# Antibody Fv substitutions against a WRKY domain-containing protein

The site on this WRKY domain-containing protein from Mesangiospermae posed a mixed chemical problem. A strand interspersed arginines with hydrophobic side chains, and a loop rich in leucine and proline lay nearby, so a binder had to accommodate positive charge beside nonpolar surface. All structures were predicted, and every outcome was computed from their interfaces rather than measured.

Target sequence: MDPGHRISFRARSAVEVIDDGYKWRKYGKKSVKDSPNPRNYYRCSTEGCMVKKRVQRDCEDPSYVITTYDGVHNHLRPGVHLLPPP

Starting Fv: VH: QVQLQESGPGLVKPSETLSLTCTVSGYSISYGGYWGWIRQPPGKGLEWIGSIFYDGDTNYNPSLKTRVTISVDTSKNQFSLKLSSVTAADTAVYYCARQHYFEFVSSGATLTFLDIWGQGTMVTVSS VL: QSALTQPPSASGSPGQSVTISCTGTSSNIGRRNYVSWYQQHPGKAPKLMIYEKLGQPSGVPDRFSGSKSGNTASLTVSGLQAEDEADYYCSSHAGSGRLVFGGGTKLTVL

Predicted complex (target, then binder):
Amino acid sequence: MDPGHRISFRARSAVEVIDDGYKWRKYGKKSVKDSPNPRNYYRCSTEGCMVKKRVQRDCEDPSYVITTYDGVHNHLRPGVHLLPPP
Amino acid sequence: QVQLQESGPGLVKPSETLSLTCTVSGYSISYGGYWGWIRQPPGKGLEWIGSIFYDGDTNYNPSLKTRVTISVDTSKNQFSLKLSSVTAADTAVYYCARQHYFEFVSSGATLTFLDIWGQGTMVTVSS
Amino acid sequence: QSALTQPPSASGSPGQSVTISCTGTSSNIGRRNYVSWYQQHPGKAPKLMIYEKLGQPSGVPDRFSGSKSGNTASLTVSGLQAEDEADYYCSSHAGSGRLVFGGGTKLTVL
């Protein structure tokens, strides 16, 4: 993982987890104080990759999803990419 | 894999309405994102016409806004373009494309781009 | 008129580097809007090549790179090859969910 590297996007999406071309495994879900929307936690499924992703619906406009990436992938994305690599 | 395909008449008479449909396969329009139309007159550059979100929310190029209607039919996984009162200046290759819009939370910076394009369809406006 | 200005042409010899500029205003490129770049060969649909310095789609060679300074974004094609001969377009957010293209640059490989 590249420590301190974090990037967050807002995008309008009907599906909560936007297809970014990587494979993810969910490892957590948290209630967030003063928000009706929980935060879901994912880690990259590629062995040796330490990138994590958090996903939460925007409390001000729930048509938007906020996706936050922690770290930089040490491998290429398979297939077509929806988002720029963090 | 996601594919987009334009369809519609290749010849339209002046003053009539140009009407095109884009069929999306391998991805549901109702998953989100914007669905856009772009045109390119022969030998000229690209011109963005507009886009639609699956719920019907639209954005149009101000220079075309009074003549453009973009619509979506999620049950058929299609979106459409109508351009009214056409003239020879509307002769172009018309593309449909999937459009993304992202806002970076910390900086407020925006990114918009068209990642998947149809092959294009030529529309000629001629008597 | 395009809100983004590109030179109409650019050229280089095989193996060299070529930079194509895309100049906007303080309200688009110079503030918060990232620039995307598209390659178009004759008779083909445009292909997305670059999200500025954020990276590139799969299958795009590393020799294509993007940068920005002030109101000007740049696409650099290093190690120029014959197949790079094409038209190149920049694009940016133009407010209110709208997108605008530059006028295009014809890249010739000498």
């Amino acid at each position: 993982m590249d420590p301190g590297h974090r990037i967050s996007f807002r995008a309008r999406s009907a599906v909560e987890v936007i297809d970014d071309g990587y494979k993810w495994r969910k490892y957590g879900k948290k209630s967030v104080k003063d928000s009706p929307n929980p935060r879901n936690y994912y880690r990259c499924s590629t062995e040796g990759c330490m990138v994590k992703k958090r996903v939460q619906r925007d409390c001000e406009d729930p048509s938007y999803v906020i996706t936050t990436y922690d770290g930089v992938h040490n491998h290429l994305r398979p297939g077509v990419h929806l988002l720029p690599p963090p | 894999q996601v594919q987009l395909q334009e369809s519609g008449p290749g010849l339209v008479k002046p003053s009539e309405t140009l009407s095109l449909t884009c069929t999306v396969s391998g991805y549901s329009i109702s998953y989100g994102g914007y669905w856009g139309w772009i045109r390119q007159p022969p030998g000229k550059g690209l011109e963005w016409i507009g886009s639609i979100f699956y719920d019907g929310d639209t954005n149009y190029n101000p220079s075309l806004k009074t003549r453009v209607t973009i619509s979506v039919d999620t049950s058929k996984n299609q979106f459409s373009l109508k351009l009214s009162s056409v003239t020879a200046a509307d002769t172009a290759v018309y593309y449909c494309a999937r459009q993304h819009y992202f806002e970076f939370v910390s900086s407020g910076a925006t990114l918009t781009f068209l990642d998947i394009w149809g092959q294009g369809t030529m529309v000629t406006v001629s008597s | 008129q395009s809100a983004l200005t590109q030179p109409p042409s650019a050229s280089g010899s095989p193996g060299q580097s070529v930079t194509i500029s895309c100049t906007g205003t303080s309200s688009n490129i110079g503030r918060r809007n990232y620039v995307s770049w598209y390659q178009q060969h004759p008779g083909k649909a445009p292909k997305l090549m670059i999200y500025e310095k954020l990276g590139q789609p799969s299958g795009v060679p590393d020799r294509f790179s993007g940068s920005k300074s002030g109101n000007t974004a740049s696409l650099t094609v290093s190690g120029l090859q014959a197949e790079d001969e094409a038209d190149y377009y920049c694009s940016s957010h133009a407010g209110s969910g709208r997108l605008v293209f530059g006028g295009g640059t014809k890249l010739t490989v000498l």

Residues marked HC or LC belong to the antibody's heavy or light chain, and unmarked residues to the target. Numbering is sequential along each chain. Each mutant was built on and compared with the reference, the best design so far.

In the starting model, CDR-H3 ran along the strand from Ile7 to Ala11, where HC Glu103 formed a salt bridge with Arg10. HC Asp55 and HC Asp57 paired with Arg12, CDR-H1 met Ala14 and Val15, and both chains touched Pro84.

## HC Ser30Thr and LC Leu54Trp

HC Ser30Thr with LC Leu54Trp was predicted to be neutral. Like the serine, the threonine only grazed Ala14. The larger LC side chain traded packing on Pro84 for Pro85, while hydrogen bonds to Ala14 and Gly79 disappeared elsewhere. The reference was kept.

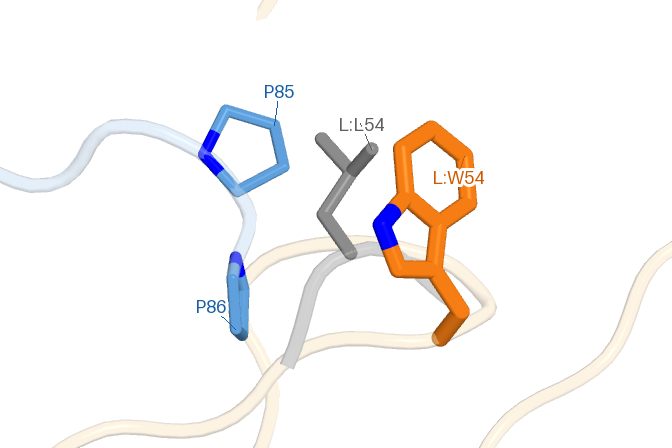
LC Leu54Trp near Pro85 and Pro86, with the old binder overlaid on the new pose, the old side chain gray, the new one orange and target residues blue. Dashes in these pictures mark polar contacts in a single prediction; the discussion ignores those that don't recur across predictions.

## HC Tyr54Gln and LC Gly55Asn

The mutant carrying HC Tyr54Gln and LC Gly55Asn ranked level with the reference and was not retained. Glutamine gave up most of the ring's contact with Ala14, suggesting that this packing was dispensable. Neither LC residue engaged the target consistently.

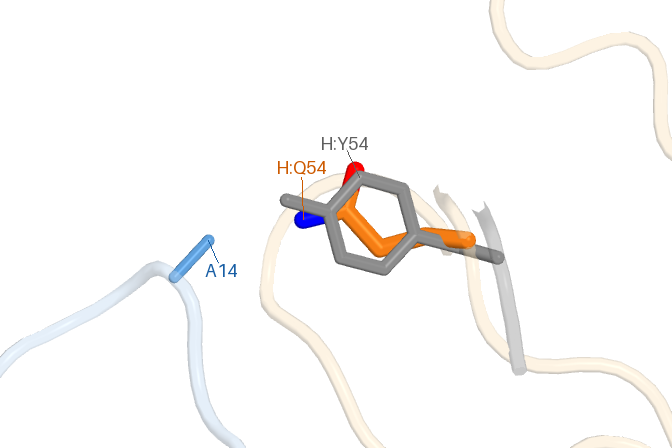
HC Tyr54Gln beside Ala14.

## HC Tyr34Val and HC Phe104Tyr

Together, HC Tyr34Val and HC Phe104Tyr were predicted to be tolerated, and the reference stood. Valine could not supply the hydrogen bond to Arg12, although new HC Tyr54 contacts with Arg12 through Ala14 may have compensated. HC Tyr104 stayed on Ile7 and exchanged Phe9 for Pro85.

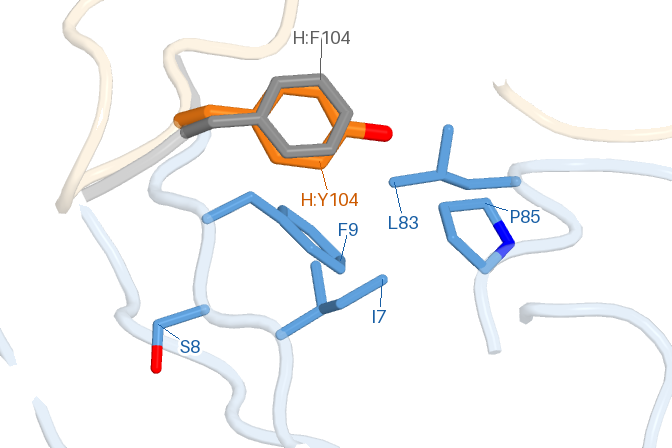
HC Phe104Tyr with Ile7, Ser8, Phe9, Leu83 and Pro85.

## HC Phe53Asn and HC Glu103Val

With HC Phe53Asn and HC Glu103Val, the design ranked worse and was dropped. The substitutions removed a ring that had rested on Arg12 and the carboxylate that had paired with Arg10. Either loss could have mattered, but the mutant could not be placed reliably enough to read its contacts.

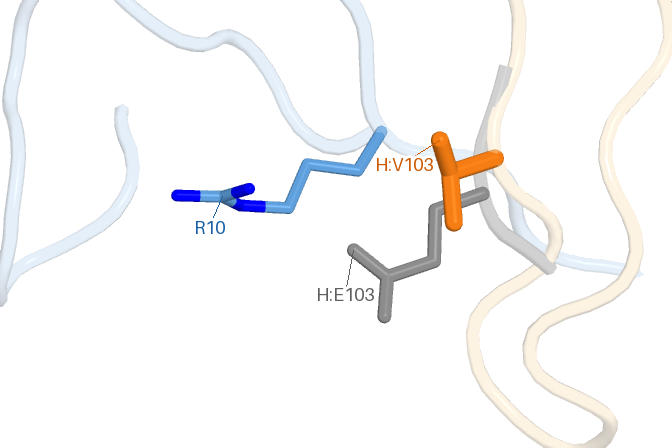
HC Glu103Val beside Arg10.

## HC Glu103Tyr and HC Val105Phe

Combining HC Glu103Tyr and HC Val105Phe lowered predicted affinity, so the reference remained. Tyrosine preserved the backbone hydrogen bond to Arg10 but lost the salt bridge. Phenylalanine extended packing from Ser8 and Phe9 to Arg10 and Ile66, yet gave up the backbone bond to Ser8. Added bulk apparently could not replace these polar interactions.

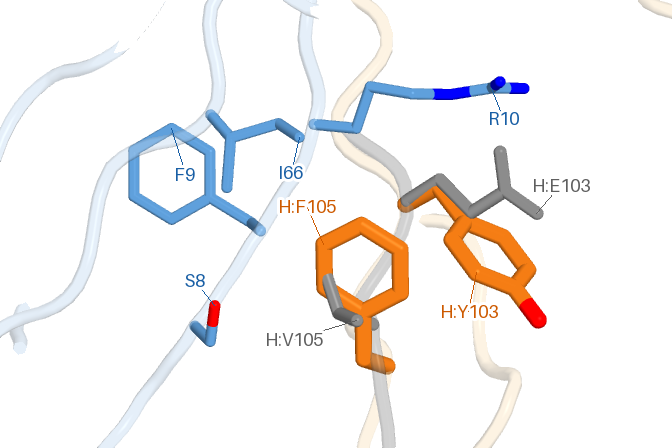
HC Val105Phe and HC Glu103Tyr with Ser8, Phe9, Arg10 and Ile66.

## HC Phe102Leu and HC Val105Ile

HC Phe102Leu plus HC Val105Ile ranked higher and became the reference. Leucine kept Phe9 while releasing Ala11 and Leu83. Isoleucine, β-branched like valine and well suited to a strand, held the backbone bond to Ser8 and also reached Arg10. LC Ser58 switched its hydrogen bond from Gly79 to Arg77. Aliphatic side chains may have fitted this strand better, though neither substitution was tested alone.

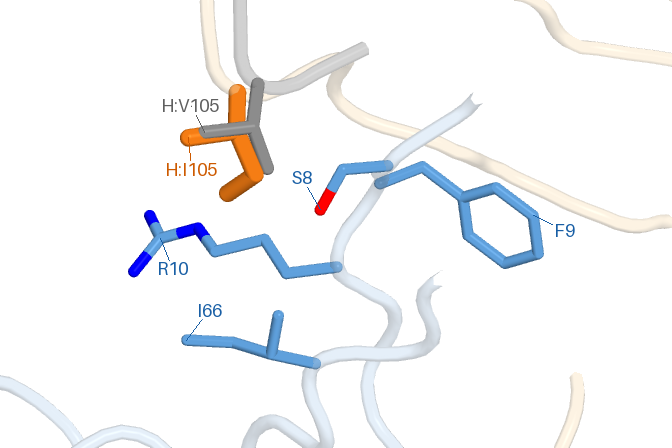
HC Val105Ile with Ser8, Phe9, Arg10 and Ile66.

## HC Phe104Arg and LC Tyr51His

Introducing HC Phe104Arg and LC Tyr51His left predicted affinity about the same, and neither was kept. Arginine still lay against Ile7 and Phe9, plausibly through its long aliphatic stem. The pose shifted, and histidine only brushed Pro85, whereas the tyrosine had hydrogen-bonded to Arg77 in the reference.

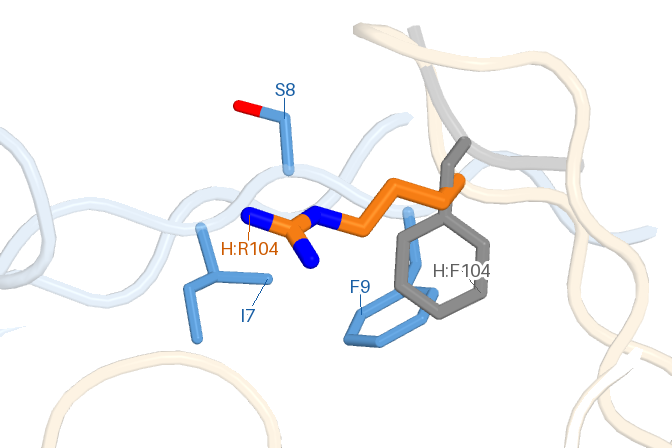
HC Phe104Arg with Ile7, Ser8 and Phe9.

## HC Tyr27Asp and HC Asp115Tyr

HC Tyr27Asp and HC Asp115Tyr were jointly predicted to be neutral, leaving the reference in place. HC Tyr115 turned a marginal approach to Val80 and His81 into packing. That gain may have been offset by the loss of HC Tyr27's contact with Asp19 and of LC contacts with Arg77.

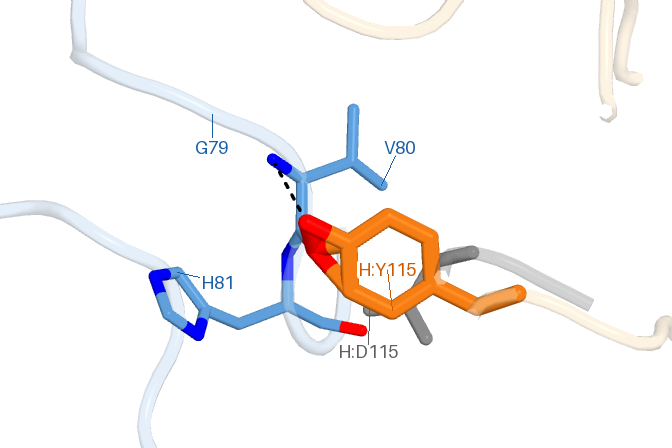
HC Asp115Tyr with Gly79, Val80 and His81.

## HC Tyr27Phe and HC Phe113Val

The pairing of HC Tyr27Phe with HC Phe113Val ranked neither better nor worse and was set aside. Contacts with Asp19 and Arg77 again lapsed, suggesting that they contributed little. Valine skimmed Leu82 much as the phenylalanine had.

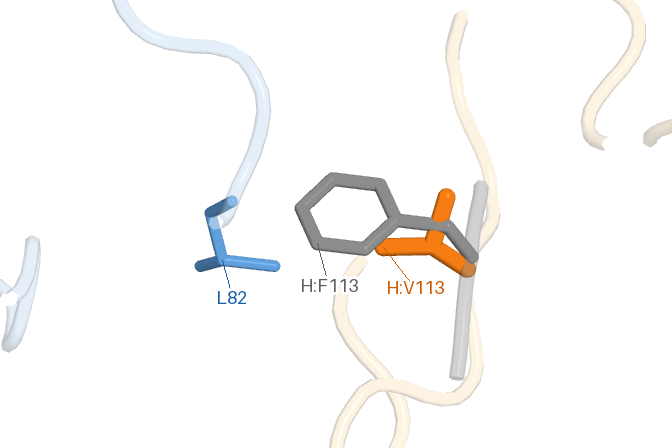
HC Phe113Val beside Leu82.

## HC Arg98Gln and HC Asp115Gly

HC Arg98Gln with HC Asp115Gly was predicted to be advantageous, and this mutant took over as the reference. The arginine's salt bridge to Asp19 vanished, as did the aspartate's slight contact with Val80 and His81. Neither replacement engaged the target steadily in this comparison, so the contacts did not explain the gain. Both positions flank CDR-H3, and a change in loop shape was one possibility.

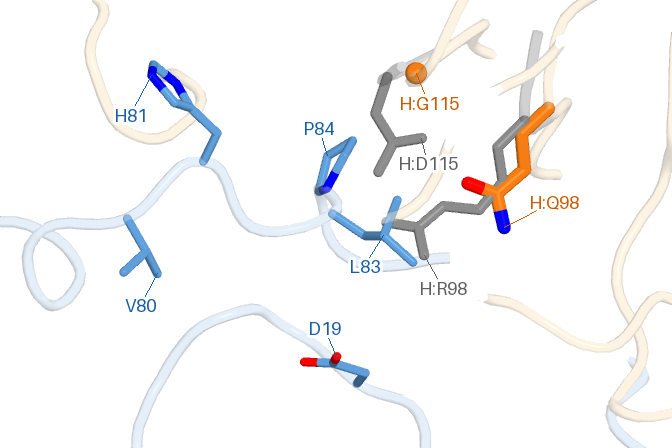
HC Arg98Gln and HC Asp115Gly with Asp19, Val80, His81, Leu83 and Pro84.

## HC Asp57Gln and HC Glu103Tyr

The mutant with HC Asp57Gln and HC Glu103Tyr ranked far lower and was discarded. In the reference, the aspartate had paired with Arg12, and the glutamate with Arg10 while also hydrogen-bonding to Tyr64. No trustworthy pose emerged for the mutant. Removing negative charge opposite both arginines at once was the likely cause.

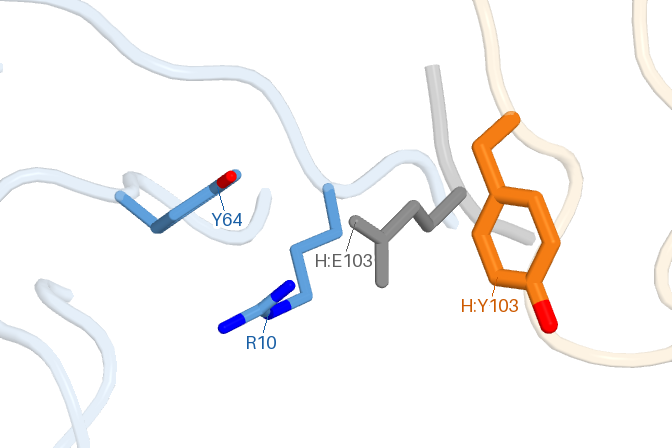
HC Glu103Tyr with Arg10 and Tyr64.

## HC Leu102Tyr and LC Tyr51Lys

HC Leu102Tyr alongside LC Tyr51Lys was predicted to be deleterious, and the reference held. HC Tyr102 packed on Ala11 as well as Phe9, but HC Ile105 lost Arg10. Lysine replaced a ring on Pro84 with a positive charge close to Arg77. Repulsion would fit the earlier tolerance of largely uncharged histidine there, although the aromatic at HC 102 may also have contributed.

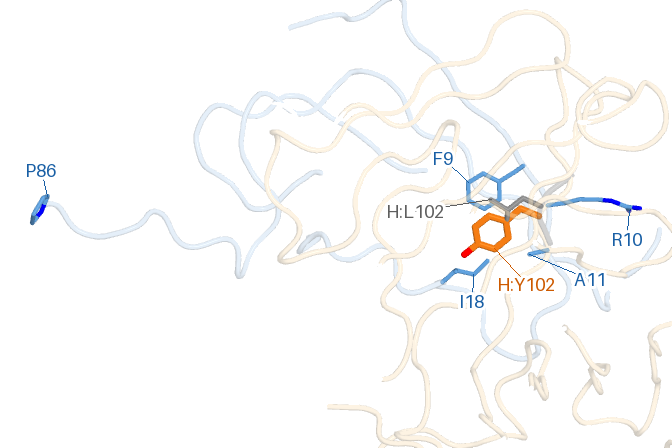
HC Leu102Tyr with Phe9, Arg10, Ala11, Ile18 and Pro86.

## HC Tyr31Gln and LC Lys53Arg

After HC Tyr31Gln and LC Lys53Arg, predicted affinity was essentially unchanged, as was the reference. Glutamine maintained the backbone bond to Ala14 and packing on Val15, though not the backbone bond to Val15. LC Arg53 remained peripheral, near Arg6 and Ile7.

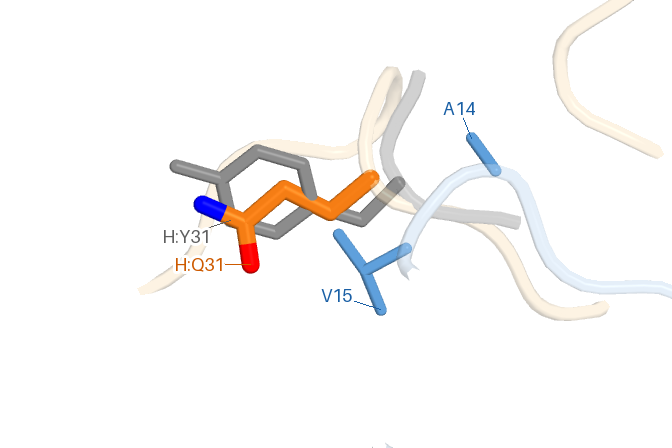
HC Tyr31Gln with Ala14 and Val15.

## HC Phe53Tyr and HC Ser106Asp

HC Phe53Tyr and HC Ser106Asp together gave higher predicted affinity and were carried forward. The ring stayed on Arg12 and gained a hydrogen bond to the Ser13 backbone, presumably through its new hydroxyl. The aspartate made only glancing contact with Ser8, but its charge may have complemented the basic strand. Their contributions could not be separated.

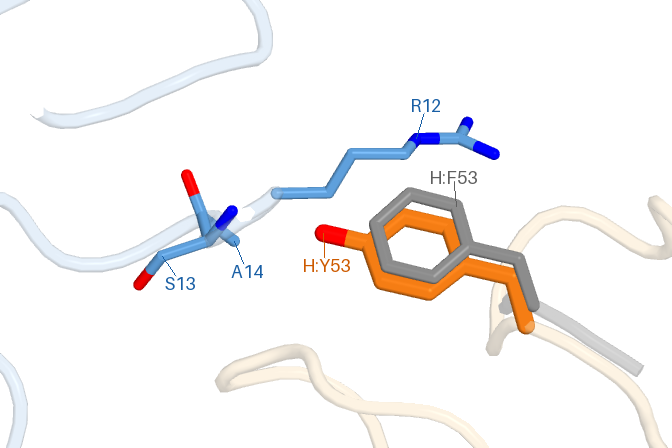
HC Phe53Tyr with Arg12, Ser13 and Ala14.

## HC Tyr31Asn and HC Ile105Val

HC Tyr31Asn and the reversion HC Ile105Val were predicted to be tolerated but were not adopted. Asparagine preserved the contacts with Ala14 and Val15, and valine those with Ser8 and Phe9. This hinted that the earlier gain owed more to HC Leu102 than to isoleucine, although the background had since changed.

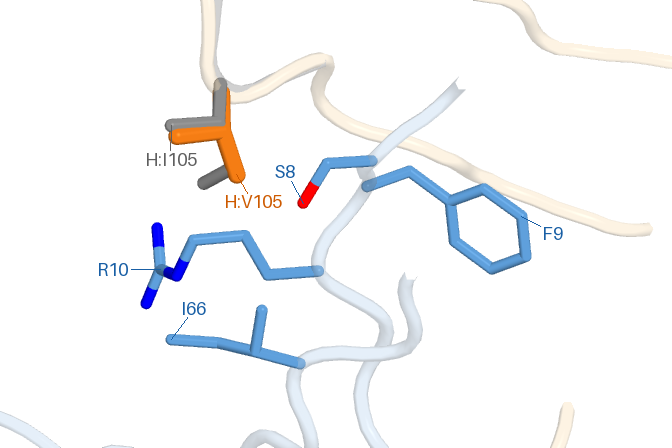
HC Ile105Val with Ser8, Phe9, Arg10 and Ile66.

## HC Tyr53Asn and HC Phe104Val

Substituting HC Tyr53Asn and HC Phe104Val was predicted to be damaging, so the reference stayed. Asparagine scarcely reached Arg12 and lost the Ser13 bond, and HC Tyr34 also let go of Arg12. Valine still packed on Ile7 and Phe9. As in the earlier HC Asn53 mutant, losing the ring beside Arg12 was a plausible cause.

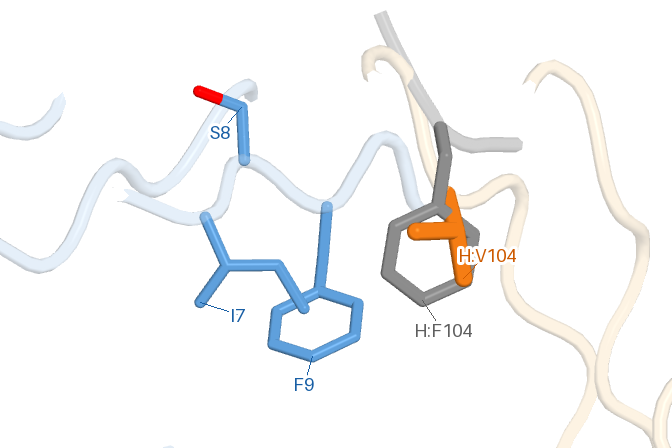
HC Phe104Val with Ile7, Ser8 and Phe9.

## HC Gly33Leu and HC Tyr54Leu

The HC Gly33Leu and HC Tyr54Leu mutant ranked about the same and did not replace the reference. HC Leu33 added hydrophobic contact with Leu83, while HC Leu54 largely withdrew from Ala14. The effects may have been small or may have cancelled.

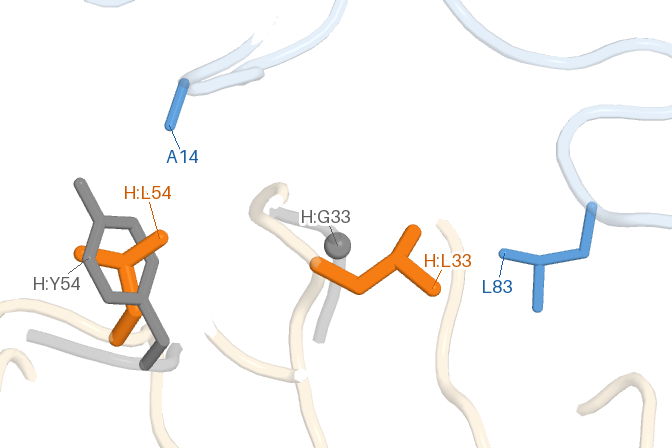
HC Gly33Leu and HC Tyr54Leu with Ala14 and Leu83.

## HC Tyr54Lys and LC Ser58Gly

With HC Tyr54Lys and LC Ser58Gly, predicted affinity fell, and the mutant was dropped. Lysine left Ala14, and the pose shifted, moving LC 58 from near Leu76 and Arg77 toward Asp19. New contacts formed with Arg12, Val17 and Asp19, but those with Ser13, Leu83 and Ile7 were lost elsewhere. Since glutamine and leucine had been tolerated at HC 54, positive charge near Arg12 was a possible cause, as was the LC glycine.

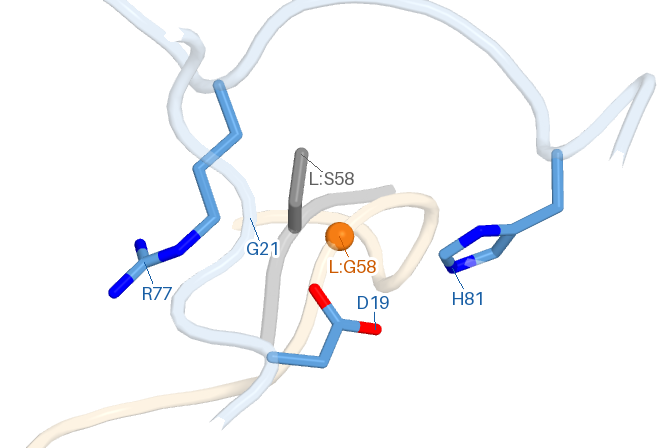
LC Ser58Gly with Asp19, Gly21, Arg77 and His81, the old binder overlaid on the new pose.

## Resulting design

The best design carried HC Phe53Tyr, HC Arg98Gln, HC Phe102Leu, HC Val105Ile, HC Ser106Asp and HC Asp115Gly. It ranked far better than the starting Fv, with a moderately confident predicted interface.

Final Fv: VH: QVQLQESGPGLVKPSETLSLTCTVSGYSISYGGYWGWIRQPPGKGLEWIGSIYYDGDTNYNPSLKTRVTISVDTSKNQFSLKLSSVTAADTAVYYCAQQHYLEFIDSGATLTFLGIWGQGTMVTVSS VL: QSALTQPPSASGSPGQSVTISCTGTSSNIGRRNYVSWYQQHPGKAPKLMIYEKLGQPSGVPDRFSGSKSGNTASLTVSGLQAEDEADYYCSSHAGSGRLVFGGGTKLTVL

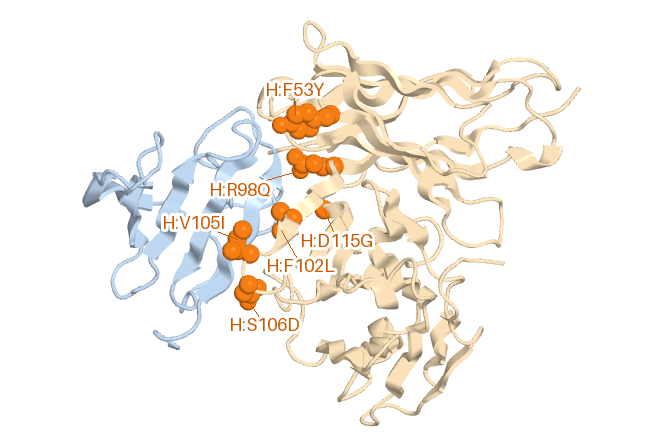
The whole final complex, with the target pale blue, the binder pale orange and side chains that differ from the start as orange spheres.

## What the target favored

The predictions favored acidic partners for the strand's arginines: HC Glu103 for Arg10, and HC Asp55 and HC Asp57 for Arg12, although HC Asp55 was never varied. They also favored an aromatic ring at HC 53, with tyrosine able to reach the Ser13 backbone. Along Ser8 and Phe9, the preferred side chains were aliphatic, with leucine at HC 102 and isoleucine or valine at HC 105, where the backbone bonded to Ser8. HC 104 covered Ile7 and accepted large side chains of varied chemistry, while HC 31 was permissive. HC Gln98, HC Gly115 and HC Asp106 accompanied gains without clear contact explanations.

Because substitutions came in pairs, these preferences remained inferences. The predictions argued against removing the acids facing Arg10 and Arg12, shrinking HC 53 to asparagine, or placing lysine at HC 54 or LC 51, near the target's own positive charges.